Mutating a Minibinder Against a Vagococcus DUF3846 Protein

The target was a DUF3846 domain-containing protein from Vagococcus.

Target sequence: MTNKSQSILFKVVNKFNVNIVETEYFNIEKSNEESLNQLYKLIGTDTIELVHIIDNLFAVIDENGKMKSNQPIMELTIHGVDYEFVGNVVLLTIENDDFADINCQFLNKLQNTTCANHLITKYTN

Starting binder sequence: RLIIQVIIDFPPDNEDPDEPRRAIYIRVRDEDDDDDVTIRRVPLPPGTTRDEALEILEPIIEEIRAQ

Folding the sequences together gives this model.
């Protein structure tokens, strides 16, 4: 259980002929320019998309990921709802039109209920 | 065929060493039987690095594949 507000990165790594999802926690940068560049690096592209999850929680993904061949598709269950996202995924919040970390109360809830189901089941064509 | 899916959870920076949260989750299922799923949780010692977690994971993967 954590007392810090943080954002979550689900990163795909292939090792030992197994797809591994690494869950990493980080803090989003404070300025809009720095946070956007941070997201570009984490997702691996400068064309990112925001997908609404619940309340002010969003997933950040590659906007064009589904159009790229041979990309891993990650299954995430977030708050009991199943999603399929292509490539790396960042979970964060939007506060006053700015990127922000997930408050610690909600972050602890996510750690206990949803993150253990982030799986790679298939690939784009 | 066995499908092996691995999750490595790296908790926030200030992990309590008496209550480690880092773990490897290994989900194994039969490709032809969605209901036959096993999940193993392998707790990681405090301070375990990513490279050390991968070293722990490798022999477990080899064991599963040998079944």

All structures and changes in binding described here were predicted by a computational model, and none was measured.

The first mutant, I4R, was far inferior to the starting design by the score. Ile4, in the binder's first strand, had rested against the target's Val18, and with arginine there the model could not place the binder reliably. A long, charged side chain was probably a poor partner for this nonpolar surface. The starting sequence remained the working design.

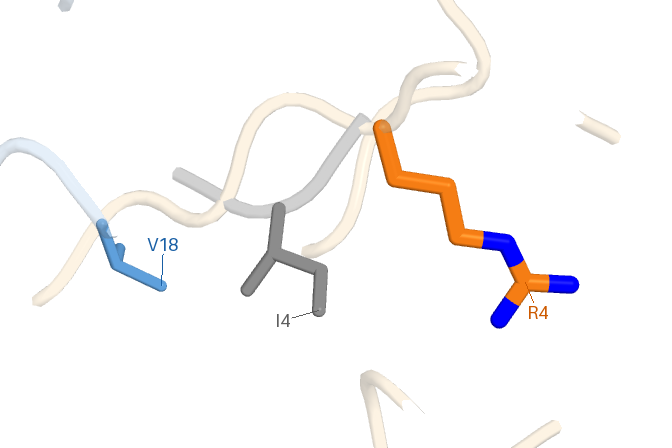
I4R overlaid on the earlier pose near the target's Val18, with the old side chain gray, the new one orange and target residues blue. In every panel, a dashed line is a polar contact in that particular model; the description keeps to bonds found in a majority of the models.

The double mutant D9A/R65I also scored far lower. Arg65, in the binder's helix, had hydrogen-bonded to the target backbone at Phe16 and Asn17, which an isoleucine side chain cannot do, while Asp9 had only grazed the target's Thr23. Neither replacement held a steady contact, and the backbone pairing of binder Phe10 with Thr23 disappeared. The lost arginine bonds were a plausible cause, although D9A may have contributed.

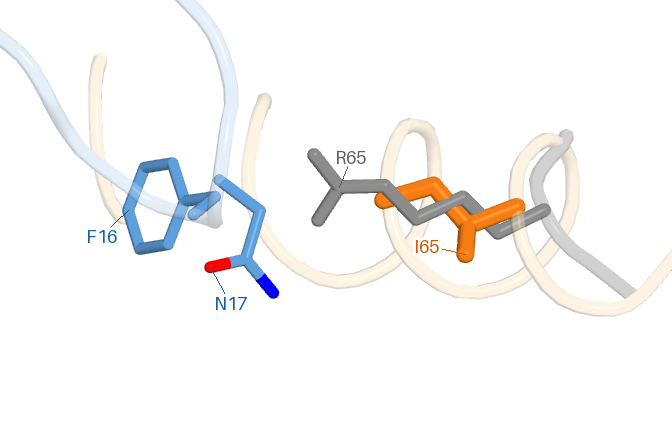
R65I near the target's Phe16 and Asn17, with the old binder overlaid on the new pose.

R65Q alone was inferior by the score, though less severely. Glutamine kept the bond to the target's Phe16 but lost the one to Asn17. This suggested that arginine's long reach and multiple hydrogen-bond donors let it engage both residues of that loop, and Arg65 stayed.

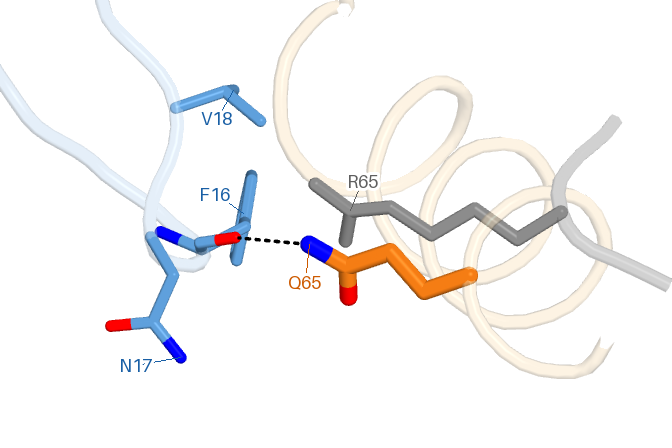
R65Q with the target's Phe16, Asn17 and Val18.

With I8Y, the score fell far below that of the working design. Binder Ile8 had packed against the target's Ile20 while its backbone paired with Val21 and Thr23. The mutant gave no dependable pose, perhaps because a tyrosine ring could not fit without prying the paired strands apart.

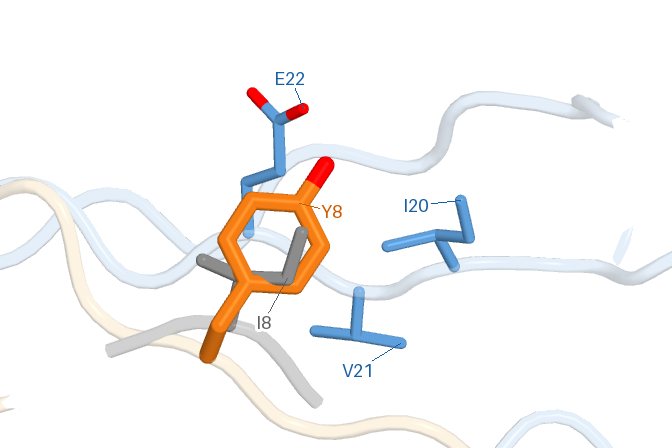
I8Y overlaid on the earlier pose beside the target's Ile20, Val21 and Glu22.

L54F left the score essentially unchanged. In the binder's helix, Leu54 lay against the target's Lys15 and Phe16, and phenylalanine kept both contacts while also reaching Ile20. There was evidently room for a ring, but the extra contact brought no predicted benefit, so leucine was retained.

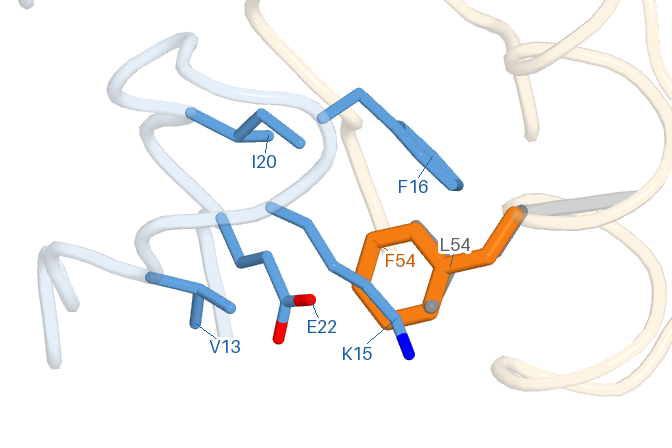
L54F among the target's Val13, Lys15, Phe16, Ile20 and Glu22.

The mutant P12I/R65K proved inferior by the score. At binder loop position 12, isoleucine preserved proline's contact with the target's Tyr25 but exchanged Thr2 for Gln111. Lys65, like glutamine before it, bonded only to the target's Phe16. A positive charge therefore seemed insufficient to replace arginine, although the effect of P12I could not be separated.

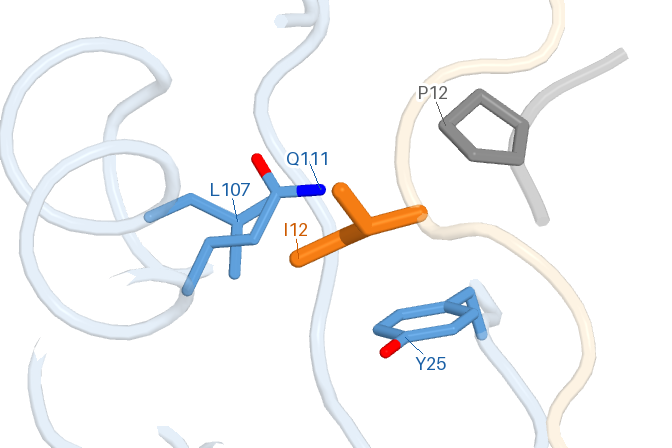
P12I near the target's Tyr25, Leu107 and Gln111, with the old binder overlaid on the new pose.

V6F/R50N was far inferior by the score. Binder Val6 had nestled against the target's Val18 and Ile20 and paired with the backbone of Val21, while Arg50, in the helix, had formed a salt bridge with the target's Glu22. No reliable complex emerged. Crowding by phenylalanine, loss of the charge pair, or both could have been responsible.

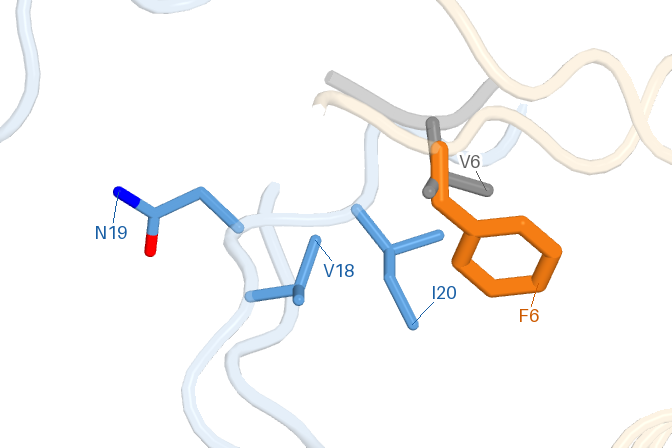
V6F overlaid on the earlier pose beside the target's Val18, Asn19 and Ile20.

The single mutation F10L was superior by the score. Phe10, just past the binder's first strand, had engaged the target's Thr23 backbone to backbone. Leu10 still bonded to Thr23 through its own backbone, but the larger changes were next door. Binder Asp9 now packed against Thr23 and hydrogen-bonded to the target's Tyr25, and Pro11 also settled against that tyrosine, while Pro12 left the target's Thr2. The smaller side chain may have let the loop seat itself more favorably. This mutant became the working design.

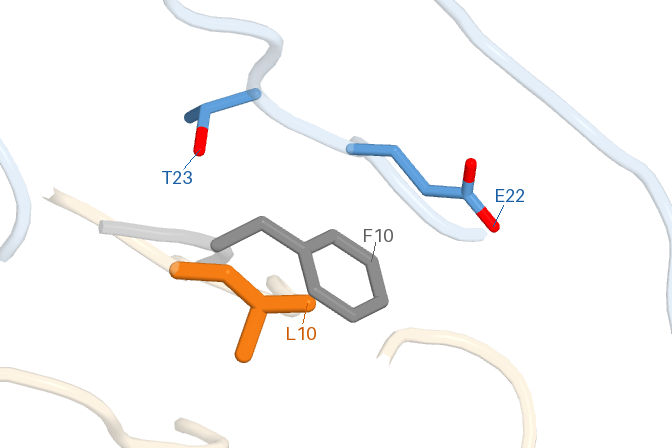
F10L beside the target's Glu22 and Thr23.

By the score, I8V/L10I was far inferior to this new working design. Val8 maintained the backbone pairing but, one carbon shorter than isoleucine, no longer packed against the target's Ile20. Ile10 paired with the target's Thr23 and touched Glu24. The binder shifted, losing the contacts of Asp9 and Pro11 with the target's Tyr25 and bringing Arg50 near the like charge of the target's Lys11. Both mutations looked conservative, yet either might have upset the fit, and neither was kept.

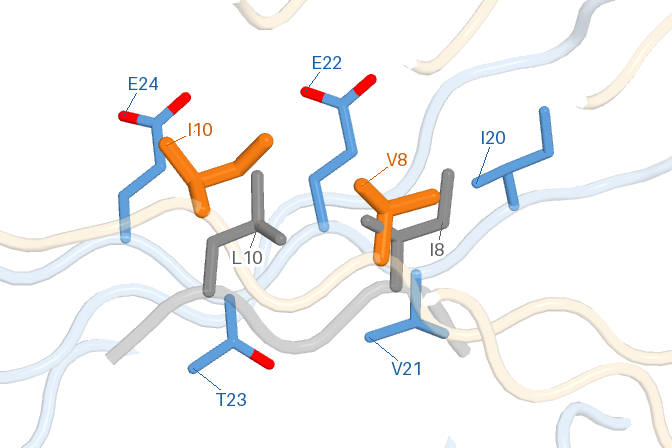
I8V/L10I along the target strand from Ile20 to Glu24.

I61F likewise gave a far inferior score. From the binder's helix, Ile61 had pressed on the target's Val18, which Ile4 and Val6 also touched. The model found no trustworthy placement for the mutant, suggesting that this cluster had little room for a ring at position 61.

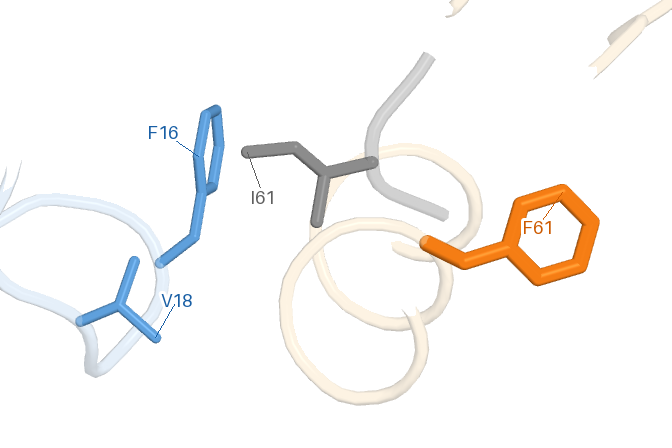
I61F near the target's Phe16 and Val18.

The pair Q5N/R21Q scored on a par with the working design. Binder Gln5 had packed against the target's Leu119 and bonded to the backbone of Ile120, whereas the shorter asparagine only brushed that region. At loop position 21, glutamine gave up arginine's faint contacts, and neighboring Pro20 gained one with the target's Gln111. These changes were either minor or offset one another, and the pair was not adopted.

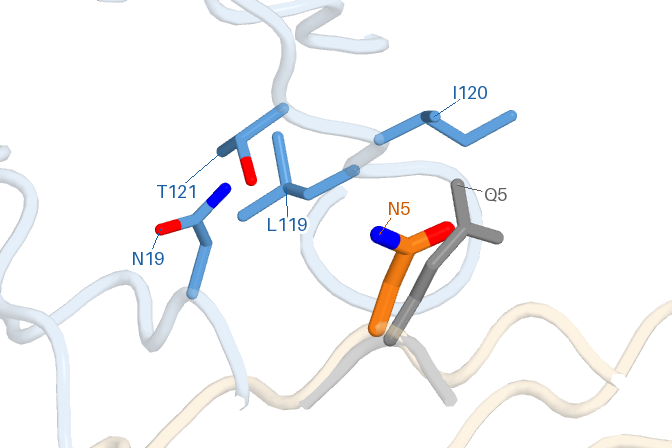
Q5N with the target's Asn19, Leu119, Ile120 and Thr121.

For V6D/R21Y, the score was far inferior. Binder Arg21 had been only marginally involved with the target, but Val6 sat against its Val18 and Ile20, where a carboxylate would be costly to bury. The mutant could not be positioned with confidence. Aspartate was the likelier cause, though the two mutations were not tested apart.

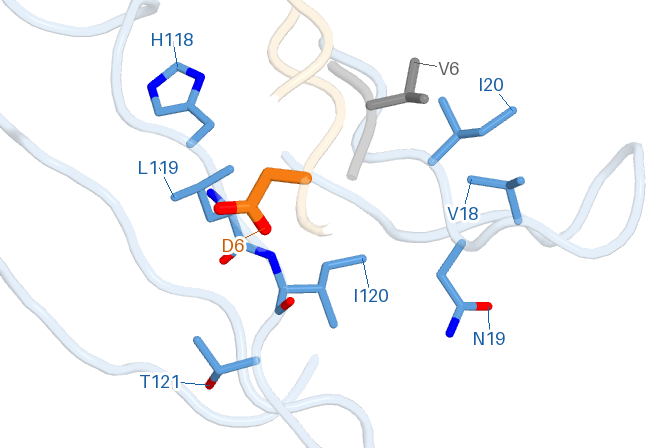
V6D overlaid on the earlier pose near the target's Val18 to Ile20 and His118 to Thr121.

E58F made no appreciable difference to the score. Glutamate and phenylalanine at this helix position both leaned on the target's Phe16. Offering that ring an aromatic partner brought no predicted gain, so Glu58 remained.

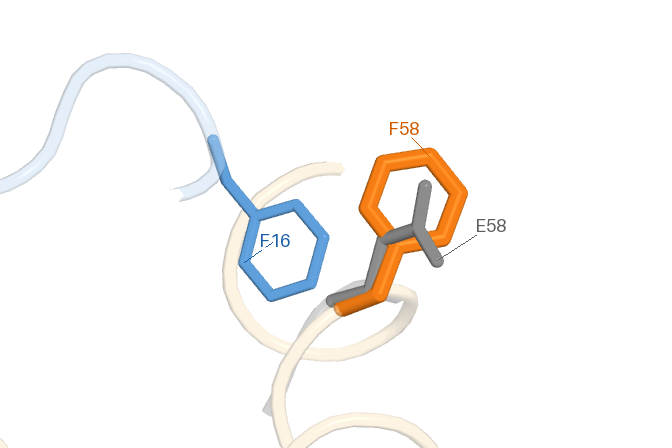
E58F beside the target's Phe16.

Y25K/L54A was also level with the working design by the score. In the binder's second strand, Tyr25 had skimmed the target's Ala116, and lysine instead bonded to the backbone of Gln111. Ala54 still touched the target's Phe16 but lost Lys15, while binder Arg50 gained a bond to the target backbone at Thr23. Together with L54F, this suggested that position 54 tolerated a range of sizes, although the new bonds may have masked a cost. Neither mutation was carried forward.

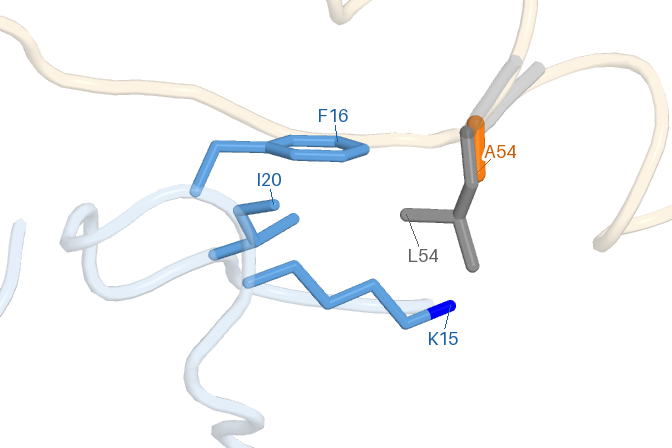
L54A near the target's Lys15, Phe16 and Ile20.

The mutant I4F scored about the same as the working design. Phenylalanine preserved the packing against the target's Val18, and binder Arg50 came near the like charge of the target's Lys15. Given the earlier result with arginine, nonpolar character appeared to matter more than exact size at position 4. Isoleucine was kept.

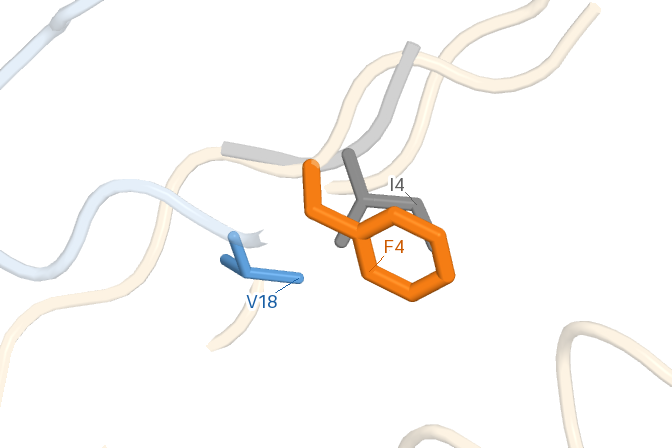
I4F beside the target's Val18.

The combination Q5N/E15P was superior by the score and became the working design. This time Asn5 reproduced glutamine's packing on the target's Leu119 and its bond to the Ile120 backbone. In the binder's loop, Glu15 had only grazed the target's Met1 and Asn3, whereas Pro15 packed against Met1. Proline may have stiffened the loop while offering methionine a nonpolar surface. However, Q5N had appeared only with other mutations and E15P was never tested alone, so the gain belonged to the pair.

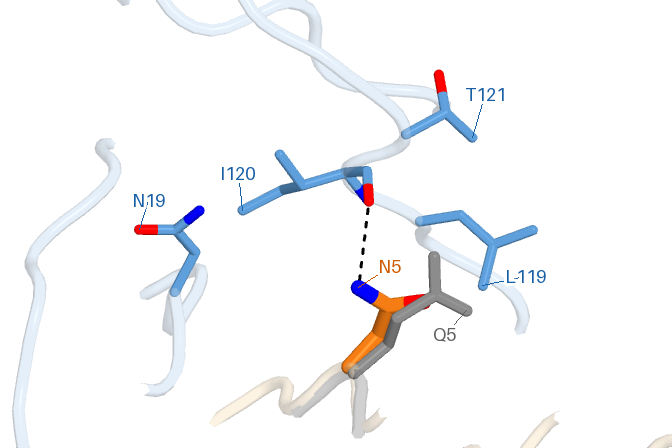
Q5N alongside the target's Asn19, Leu119, Ile120 and Thr121.

The best design overall thus carried Q5N/F10L/E15P. It was far superior to the start by the score, and its interface was predicted with confidence.

Final binder sequence: RLIINVIIDLPPDNPDPDEPRRAIYIRVRDEDDDDDVTIRRVPLPPGTTRDEALEILEPIIEEIRAQ

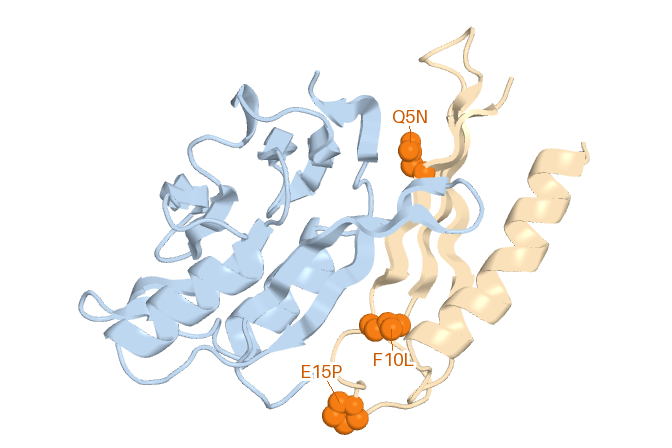
The final complex, with the target pale blue, the binder pale orange and side chains that differ from the start shown as orange spheres.

Against this target, the predictions favored a binder strand paired with the backbone of Val21 and Thr23, and close nonpolar packing on the target's Val18 and Ile20. Binder Ile4, Val6, Ile8 and Ile61 supplied much of that packing, with Leu57 bridging the target's Phe16 and Ile20. Arginine was preferred at position 65, where it reached the target backbone at both Phe16 and Asn17. Leucine was favored over phenylalanine at position 10, with Asp9 and Pro11 engaging the target's Tyr25. The best model also placed Asn5 against the target's Leu119, Pro15 against Met1 and Arg50 in a salt bridge with Glu22, though their separate contributions were not established.

The predictions argued against arginine at position 4, aromatic rings at 8 and 61, and giving up Arg65. On the less certain evidence of double mutants, they also discouraged bulk or charge at 6 and the combination of valine at 8 with isoleucine at 10. Phenylalanine was tolerated at 4, 54 and 58, but added nothing to the predicted binding.